# Reading a Nanobody Interface on a Bacterial dUTPase, One Substitution at a Time

The target is deoxyuridine 5'-triphosphate nucleotidohydrolase from Bacteria.

Target sequence: MEQKQVKLMDIALARSGDKGNGSNVGVIARSPEIYAFLDKELTAARVADHFSEIALGGVTRYDLPNLNAFNFLLEESLGGGGTETLITDAQGKVHGLALLHMEVNIDESLLSTIKHD

Starting nanobody, numbered sequentially along the chain shown: QVQLQESGGGLVQAGGSLRLSCAASGRTSSIYKMGWFRQAPGKEREFVAAIHMKRGSTNYADSVKGRFTISRDNAKNTVYLQMNSLKPEDTAVYYCAANAPENKYVVQRYWGQGTQVTVSS

Folding the sequences together gives this model.
């Protein structure tokens, strides 16, 4: 099977999932087959490494299989708690866009599962 | 599963230098990033510097760029913060931090106990 390097935006959508208690990034796979691929590839460590050049804290991945989606809680690297949460809401949207630039290698056959129209 | 021990804090005059050390023990092979945060009295904890343990890339807060240097010694599982041209506003408790994956769902951050740095004018 041919592997192709793509950006996450080619195979998923990003959403801010923030409810006011931290930076959340939602990732919605463009097909159930892509979801199964990302279940294996889009680990908390992979996301943390993608942001490793900025001062982020821990990362927790939550699965939303009924939506073909994942939600990542990104702990901010700033101390002091709640005041930084307001700034984090804006950063959460920026982190979602930055995550979509992640490059992954995917079986070319999985790209055909994405509905073009 | 990871313990961090800071050392090297103390009292120093403005313009002086200090070198902080942070030694990691426990399950250190999974640590991919280490760094420093600080907290001054009455202020929130703030990022200072970080280093990627494998790639060696560094990142600094704007307030310390050009004065502080983070480095690593992977054989000792230790990171250092060389602090030059110290100012009174650098006075804080400095905390070491490390990031390590626990599983595919979680990357955990670990904290040290902190070391006091006091810069007198």
């Amino acid at each position: 099977m041919e592997q192709k390097q793509v950006k996450l935006m080619d195979i998923a959508l990003a959403r801010s999932g923030d409810k006011g208690n931290g930076s959340n990034v939602g990732v919605i796979a463009r097909s159930p087959e892509i979801y199964a691929f990302l279940d294996k590839e889009l680990t908390a460590a992979r996301v943390a490494d993608h942001f490793s050049e900025i001062a982020l804290g821990g990362v927790t991945r939550y699965d939303l299989p009924n939506l073909n989606a994942f939600n990542f809680l990104l702990e901010e690297s700033l101390g002091g708690g709640g005041t930084e949460t307001l700034i984090t809401d804006a950063q959460g949207k920026v982190h979602g866009l930055a995550l979509l630039h992640m490059e992954v290698n995917i079986d070319e056959s999985l790209l055909s599962t994405i509905k073009h129209d | 599963q990871v313990q961090l021990q800071e050392s090297g804090g103390g009292l120093v005059q403005a313009g002086g230098s200090l070198r902080l050390s942070c030694a990691a023990s426990g399950r250190t092979s999974s640590i991919y990033k280490m760094g420093w945060f600080r907290q001054a009295p009455g202020k929130e904890r703030e990022f200072v510097a970080a280093i990627h343990m494998k790639r060696g890339s560094t990142n600094y807060a704007d307030s310390v760029k050009g004065r502080f240097t983070i480095s690593r010694d992977n054989a000792k599982n230790t990171v250092y913060l060389q602090m030059n041209s110290l100012k009174p506003e650098d006075t804080a408790v400095y905390y070491c931090a490390a990031n390590a994956p626990e599983n595919k769902y979680v990357v955990q951050r670990y904290w040290g106990q902190g070391t006091q740095v006091t810069v007198s004018s």

All structures here are modelled, and binding effects are judged in silico from a model's own score of the interface, so nothing has been measured.

1. We begin in CDR1 of the binder, with Lys33Arg. In the template, which for now is the starting nanobody, the Lys33 side chain hydrogen-bonds to the backbone of the target's Ser52 and packs against that same loop residue. Honestly, the Lys33Arg variant looks like a wash in the prediction, and the template stays as it is. The modelled pose shifts a little, and Arg33 now hydrogen-bonds to the side chain of Ser52 while still packing on it. One positively charged, hydrogen-bonding side chain replaces another, which probably explains why so little changes.

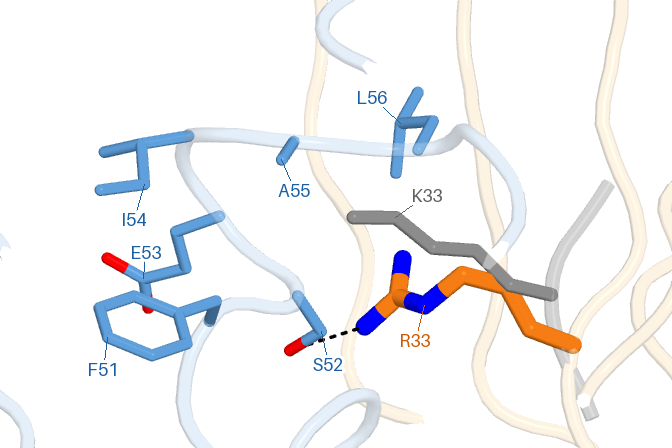
Close-up of Lys33Arg, with the old side chain in gray, the new one in orange and the target's residues, including Ser52, Ala55 and Leu56, in blue. Each close-up shows one of several predicted models, with close polar atoms joined by dashes; a bond that most other predictions lack is treated as absent in the text.

2. Next we go to CDR3 of the binder, with Pro101Val. Pro101 sits near the target's helix residue Ala45 but makes only slight contact with it. For variant Pro101Val, the predicted target affinity versus the template is similar, so the template is unchanged. The pose moves somewhat, yet Val101 ends up with the same light contact to Ala45. Both side chains are small and nonpolar, so they plausibly suit a small alanine about equally well.

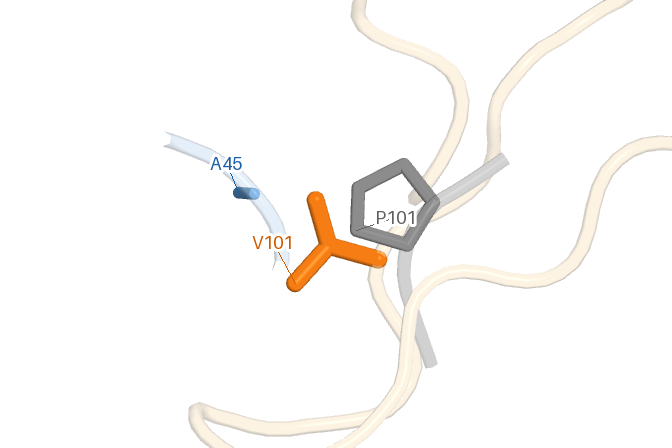
Close-up of Pro101Val beside the target's Ala45.

3. Now two neighbours in the binder's CDR2 change together: Met53Trp + Lys54Arg. In the template, neither Met53 nor Lys54 has a steady contact with the target. The predicted affinity conferred by Met53Trp + Lys54Arg equals that of the template, which we keep. Trp53 and Arg54 also find no steady contact. The pose shifts, and elsewhere the binder's Arg109 loses its hydrogen bond to the backbone of the target's Leu56. Even a large aromatic side chain can do little directly if it does not reach the partner, and that is the likely reading here.

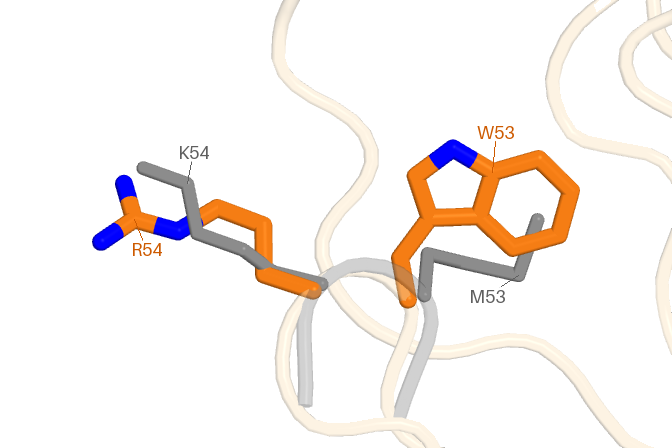
Close-up of Met53Trp + Lys54Arg, with the old binder laid onto the new pose and no target residue close enough to be drawn.

4. Back in CDR3, the variant is Tyr105Glu + Arg109Phe. Binder Tyr105 does several things in the template: its backbone pairs with the backbone of the target's strand residue Arg61, and its side chain packs on Arg61 and Asp63 and hydrogen-bonds to Asp63. Binder Arg109 hydrogen-bonds to the backbone of Leu56 and packs on Gly57. Tyr105Glu + Arg109Phe versus the template: predicted to be equivalent, so nothing is carried forward. Glu105 keeps the backbone pairing and the packing on Arg61, but its negative charge now lies close to that of Asp63. Phe109 packs on Leu56 and Gly57. Elsewhere, binder Lys33 gains contacts with Glu53, Ile54 and the backbone of Ala55, while Val107 loses its packing on Ala48. Gains and losses may offset one another, though the pair cannot tell us how much each substitution contributes.

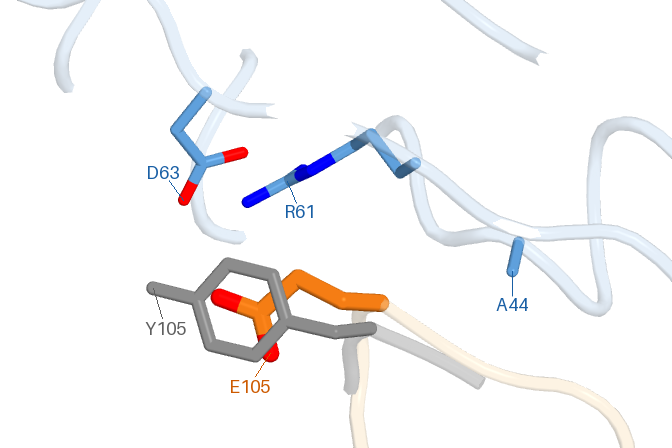
Close-up of Tyr105Glu near the target's Ala44, Arg61 and Asp63.

5. We return to CDR1 of the binder for Lys33Asn. As before, Lys33 in the template hydrogen-bonds to the backbone of the target's Ser52 and packs on it. According to the prediction, Lys33Asn makes the binder no better or worse at holding the target, and the template stands. The shorter Asn33 only grazes Ser52 and Leu56, and the hydrogen bond is gone. The inference is that, in this template, the lysine's contact with Ser52 contributes little.

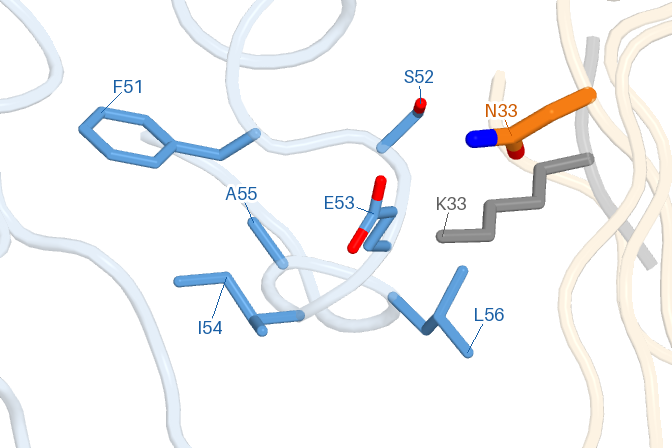
Close-up of Lys33Asn, with target residues including Ser52, Ala55 and Leu56.

6. The same binder position now takes a longer amide, Lys33Gln. The starting point is again that hydrogen bond to the backbone of Ser52, plus packing on the same target residue. Honestly, the Lys33Gln variant looks like another wash by prediction, and the template does not change. Gln33 retains the hydrogen bond but loses the steady packing, while the neighbouring binder residue Tyr32 picks up packing on the target's Ala48. A neutral polar side chain can still make the hydrogen bond, so the positive charge seems dispensable here.

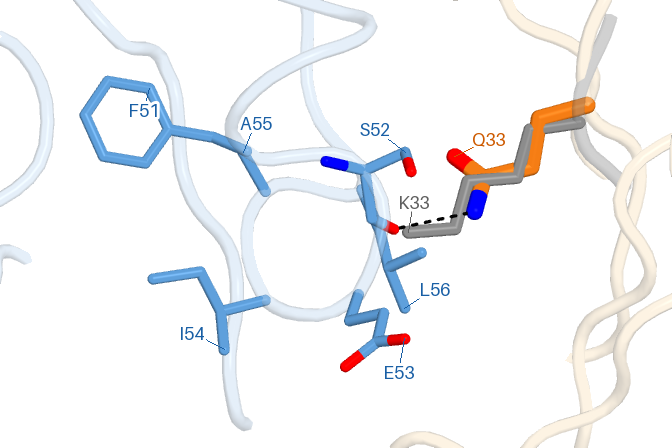
Close-up of Lys33Gln, with target residues including Phe51, Ser52 and Leu56.

7. This variant joins two loops of the binder: Ser57Arg in CDR2 + Lys104Phe in CDR3. Ser57 hydrogen-bonds to the target's Glu53. Lys104 forms a salt bridge with Asp39, packs on Thr43 and pairs backbone to backbone with Ala44, although its positive charge also sits near the target's Arg61. For variant Ser57Arg + Lys104Phe, the predicted target affinity versus the template is much lower, and the template is retained. The model does not settle on a trustworthy arrangement for this complex, so there are no new contacts to interpret. Phenylalanine carries no charge and cannot replace the salt bridge to Asp39, which is a plausible part of the loss, but Ser57Arg may share the blame.

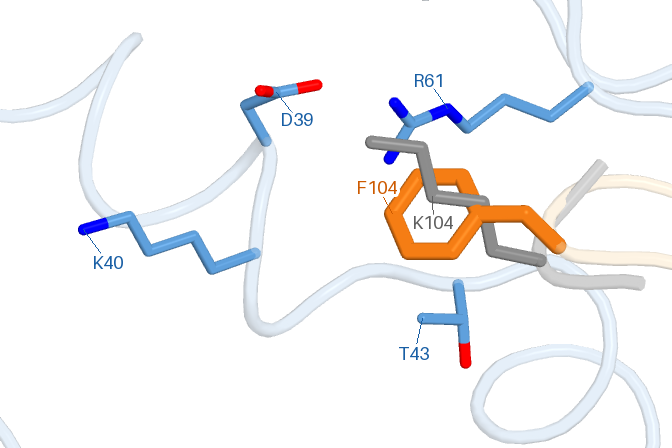
Close-up of Lys104Phe, with the variant laid onto the earlier design's pose near the target's Asp39, Lys40, Thr43 and Arg61.

8. A single substitution near the end of the binder's CDR3 follows: Arg109Ser. Arg109 hydrogen-bonds to the backbone of the target's Leu56 and packs on Gly57. The predicted affinity conferred by Arg109Ser equals that of the template, so the arginine stays. Ser109, though much smaller, makes the same two contacts in the model. That suggests a small polar side chain is enough at this spot, and that the arginine's extra length and charge add little.

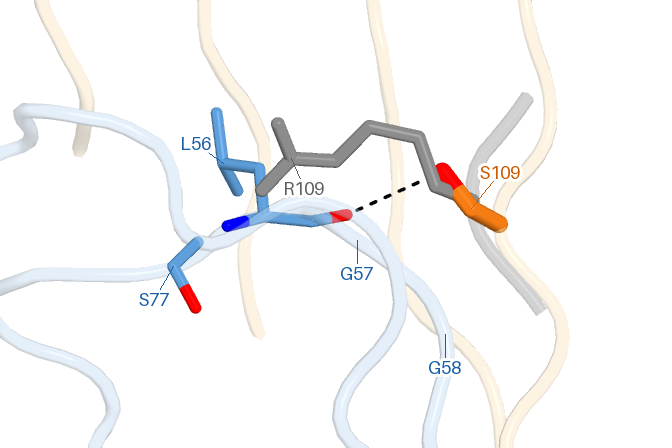
Close-up of Arg109Ser near the target's Leu56, Gly57, Gly58 and Ser77.

9. Here Tyr32Leu in CDR1 is combined with Gln108Lys in CDR3. Binder Tyr32 only brushes the target's Ala48, and Gln108 has no steady contact. Tyr32Leu + Gln108Lys versus the template: predicted to be far stronger. Both substitutions are carried forward, and this variant becomes the template. Leu32 packs on the target's Ala45, whereas Lys108 still has no steady contact. Elsewhere, binder Asn99 gains a hydrogen bond to the backbone of Gly57, Val107 packs on Val59, and Arg109 hydrogen-bonds to the backbone of Glu76. A nonpolar leucine suits an alanine-lined helix, which may be part of the reason, but the two substitutions are never separated.

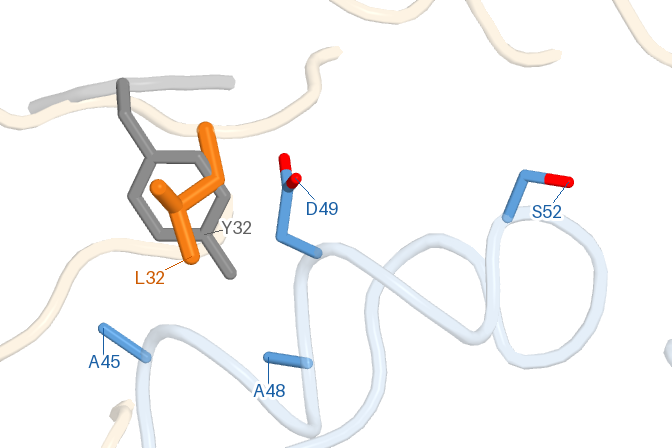
Close-up of Tyr32Leu near the target's Ala45, Ala48, Asp49 and Ser52.

10. On this new template we revisit Lys33Arg. The surroundings have changed: binder Lys33 now hydrogen-bonds to the backbone of the target's Phe51 and packs on Ser52 and Ala55. According to the prediction, Lys33Arg makes the binder plainly better at holding the target, and Arg33 enters the template. Its side chain hydrogen-bonds to the backbone of Ala48 and Asp49 and packs on Asp49 and Ala55. Binder Ala50 also gains packing on Leu56, while Val107 loses its packing on Val59 and Arg109 its bond to Glu76. Arginine can make several hydrogen bonds at once and carries a charge that suits nearby Asp49, a likely source of the gain. The same substitution made no difference in the first template, so context matters.

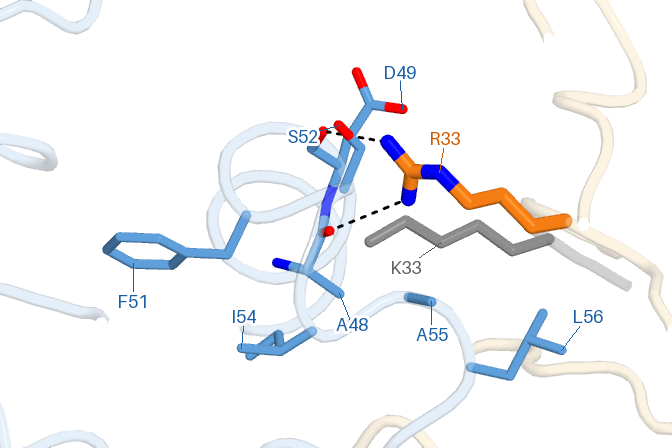
Close-up of Lys33Arg in the newer template, with target residues including Ala48, Asp49, Ser52 and Ala55.

11. The next variant is Met34Val in CDR1 + His52Asn in CDR2. Binder Met34 lightly touches the target's Leu56, and His52 hydrogen-bonds to Asp49. Honestly, the Met34Val + His52Asn variant looks like a large step backward in the prediction, and the template holds. Val34 has no steady contact, and Asn52 only grazes Asp49. Arg33 loses its hydrogen bonds to the backbone of Ala48 and Asp49, and Ala50 its packing on Leu56. The shorter asparagine probably falls short of Asp49, but the pair leaves the main cause open.

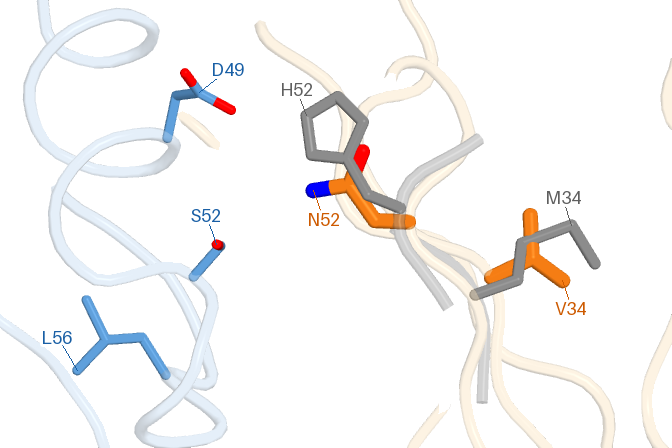
Close-up of Met34Val + His52Asn near the target's Asp49, Ser52 and Leu56.

12. Binder position 52 changes again, this time with position 32: Leu32Asn + His52Leu. Leu32 makes light contact with the target's Ala45, Ala48 and Asp49, while His52 hydrogen-bonds to Asp49. For variant Leu32Asn + His52Leu, the predicted target affinity versus the template is much lower, so neither substitution is kept. Asn32 touches only Asp49, and lightly, while Leu52 packs on the target's Ser52. Arg33 exchanges its bonds to Ala48 and Asp49 for one to the backbone of Ser52. Asn99 gains a bond to the backbone of Leu56, but framework residue Phe37 loses its packing there. A leucine side chain cannot hydrogen-bond to Asp49, which likely hurts, though Leu32Asn may contribute too.

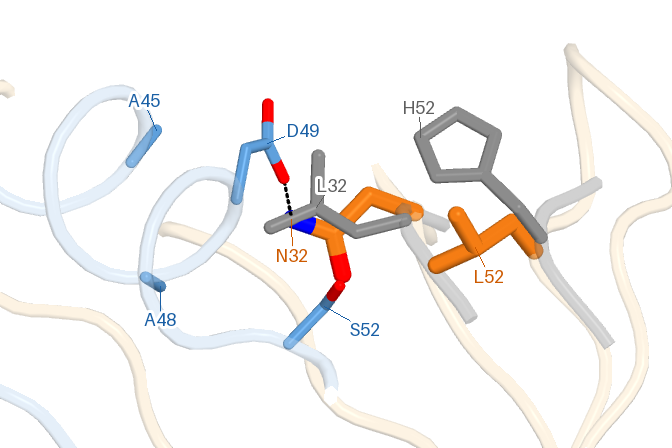
Close-up of Leu32Asn + His52Leu near the target's Ala45, Ala48, Asp49 and Ser52.

13. Two aromatics now enter CDR1 of the binder: Arg33Tyr + Met34Phe. Arg33 holds the backbone of the target's Ala48 and Asp49 and packs on Asp49 and Ala55; Met34 lightly touches Leu56. The predicted affinity conferred by Arg33Tyr + Met34Phe plainly trails that of the template, which remains in place. Tyr33 packs on Ser52 and hydrogen-bonds to the backbone of Leu56, while Phe34 makes no steady contact. Asn59 and Arg109 gain contacts, and Asn99 switches its bond from the backbone of Ala55 to that of Leu56, but Phe37 and Ala50 both lose their packing on Leu56. Tyrosine lacks arginine's positive charge, so it probably suits the Asp49 region less well, with Met34Phe as a possible accomplice.

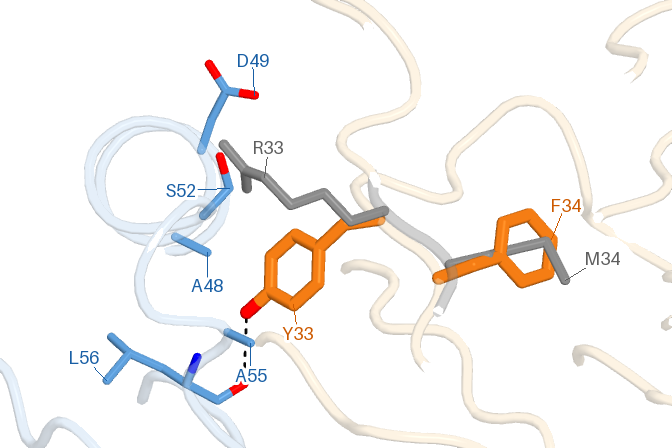
Close-up of Arg33Tyr + Met34Phe near the target's Ala48, Asp49, Ser52, Ala55 and Leu56.

14. We go back to CDR3 for Tyr105Ala + Arg109Lys. Binder Tyr105 still pairs by backbone with the target's Arg61, packs on Arg61 and Asp63, and hydrogen-bonds to Asp63. Arg109 now packs on Leu56. Tyr105Ala + Arg109Lys versus the template: predicted to be equivalent, so the template carries on. Ala105 keeps only the backbone pairing, whereas Lys109 forms a salt bridge with the target's Glu76. That new charge pair may make up for the lost tyrosine contacts, or those contacts may matter little; this variant cannot decide.

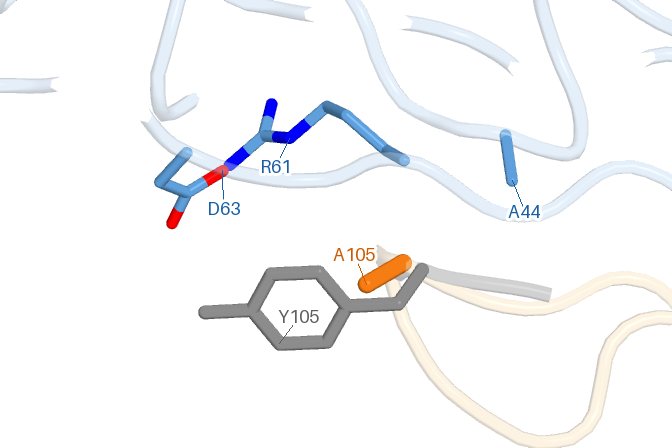
Close-up of Tyr105Ala near the target's Ala44, Arg61 and Asp63.

15. A single substitution at the start of the binder's CDR3 comes next: Ala97Tyr. Ala97 makes only light contact with the target's Leu56. According to the prediction, Ala97Tyr makes the binder far worse at holding the target, and alanine stays. Tyr97 has the same light contact, but its surroundings rearrange. Arg33 gives up the backbone of Ala48 and Asp49 for that of Ser52, and Phe37 loses its packing on Leu56. New hydrogen bonds from Arg55 to Ser52 and from Asn99 to the backbone of Leu56 do not compensate. The likely reason is size: a bulky ring where a small residue fits may push its neighbours out of place.

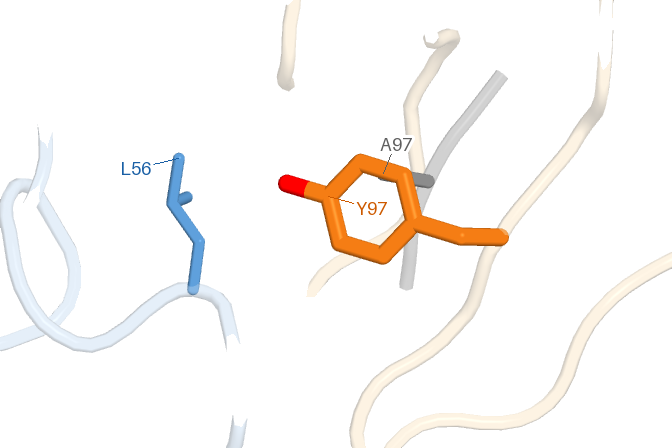
Close-up of Ala97Tyr beside the target's Leu56.

16. Finally, Leu32Lys in CDR1 joins Arg55Asn in CDR2. Binder Leu32 lightly touches the target's Ala45, Ala48 and Asp49, and Arg55 forms a salt bridge with Asp49. Honestly, the Leu32Lys + Arg55Asn variant looks like a large step backward by prediction, and the template is untouched. Lys32 does pack on Asp49 and form a salt bridge with it, but Asn55 has no steady contact, and both Arg33 and His52 lose their hydrogen bonds at the helix. One new charge pair apparently cannot replace the network around Asp49, although the two substitutions are not tested apart.

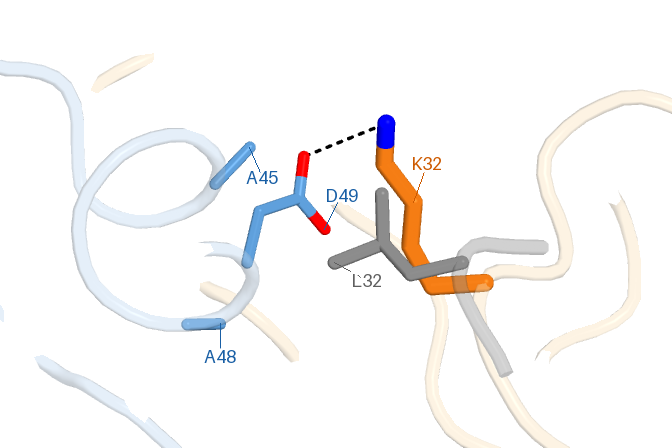
Close-up of Leu32Lys near the target's Ala45, Ala48 and Asp49.

The overall best by prediction is therefore the template from the tenth paragraph, which is expected to bind far better than the start and carries Tyr32Leu, Lys33Arg and Gln108Lys.

Best design: QVQLQESGGGLVQAGGSLRLSCAASGRTSSILRMGWFRQAPGKEREFVAAIHMKRGSTNYADSVKGRFTISRDNAKNTVYLQMNSLKPEDTAVYYCAANAPENKYVVKRYWGQGTQVTVSS

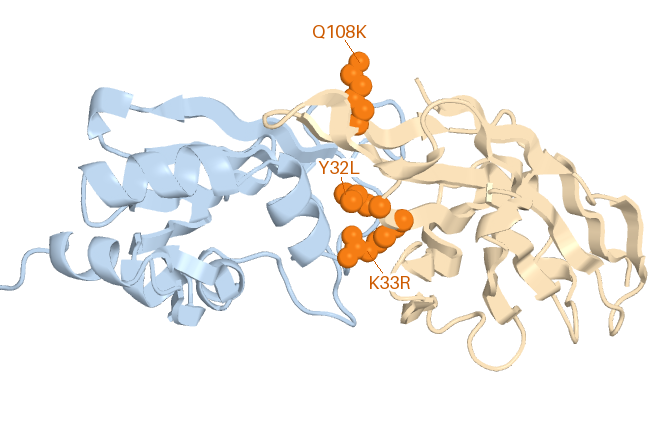
The whole final complex, with the target in pale blue, the binder in pale orange and the side chains that differ from the start shown as orange spheres.

So what does this target want from a binder? The predictions favor a cluster of side chains around the target's Asp49: arginine at binder position 33 to hold the helix backbone, histidine at 52 to hydrogen-bond to Asp49, and arginine at 55 to form a salt bridge with it. The case for 33 is the clearest, since Lys33Arg helps on its own, but only once Leu32 and Lys108 are present. The cases for 52 and 55 rest on paired substitutions. At 32, leucine beside the alanines looks favorable, while asparagine and lysine appear only in losing pairs.

In CDR3, a positive charge at 104 suits Asp39, though its replacement was tested only alongside Ser57Arg. Position 97 should stay small, as the single change to tyrosine shows. Position 105 pairs with Arg61 through its backbone, and its side chain looks adaptable, with the caution that position 109 changed each time. Position 109 itself accepts serine alone, and phenylalanine or lysine in pairs. Valine serves as well as proline at 101, and positions 53 and 54 lie out of reach.

What the predictions advise against is bulk at 97, and trading away the polar and charged contacts to Asp49 for a single new one.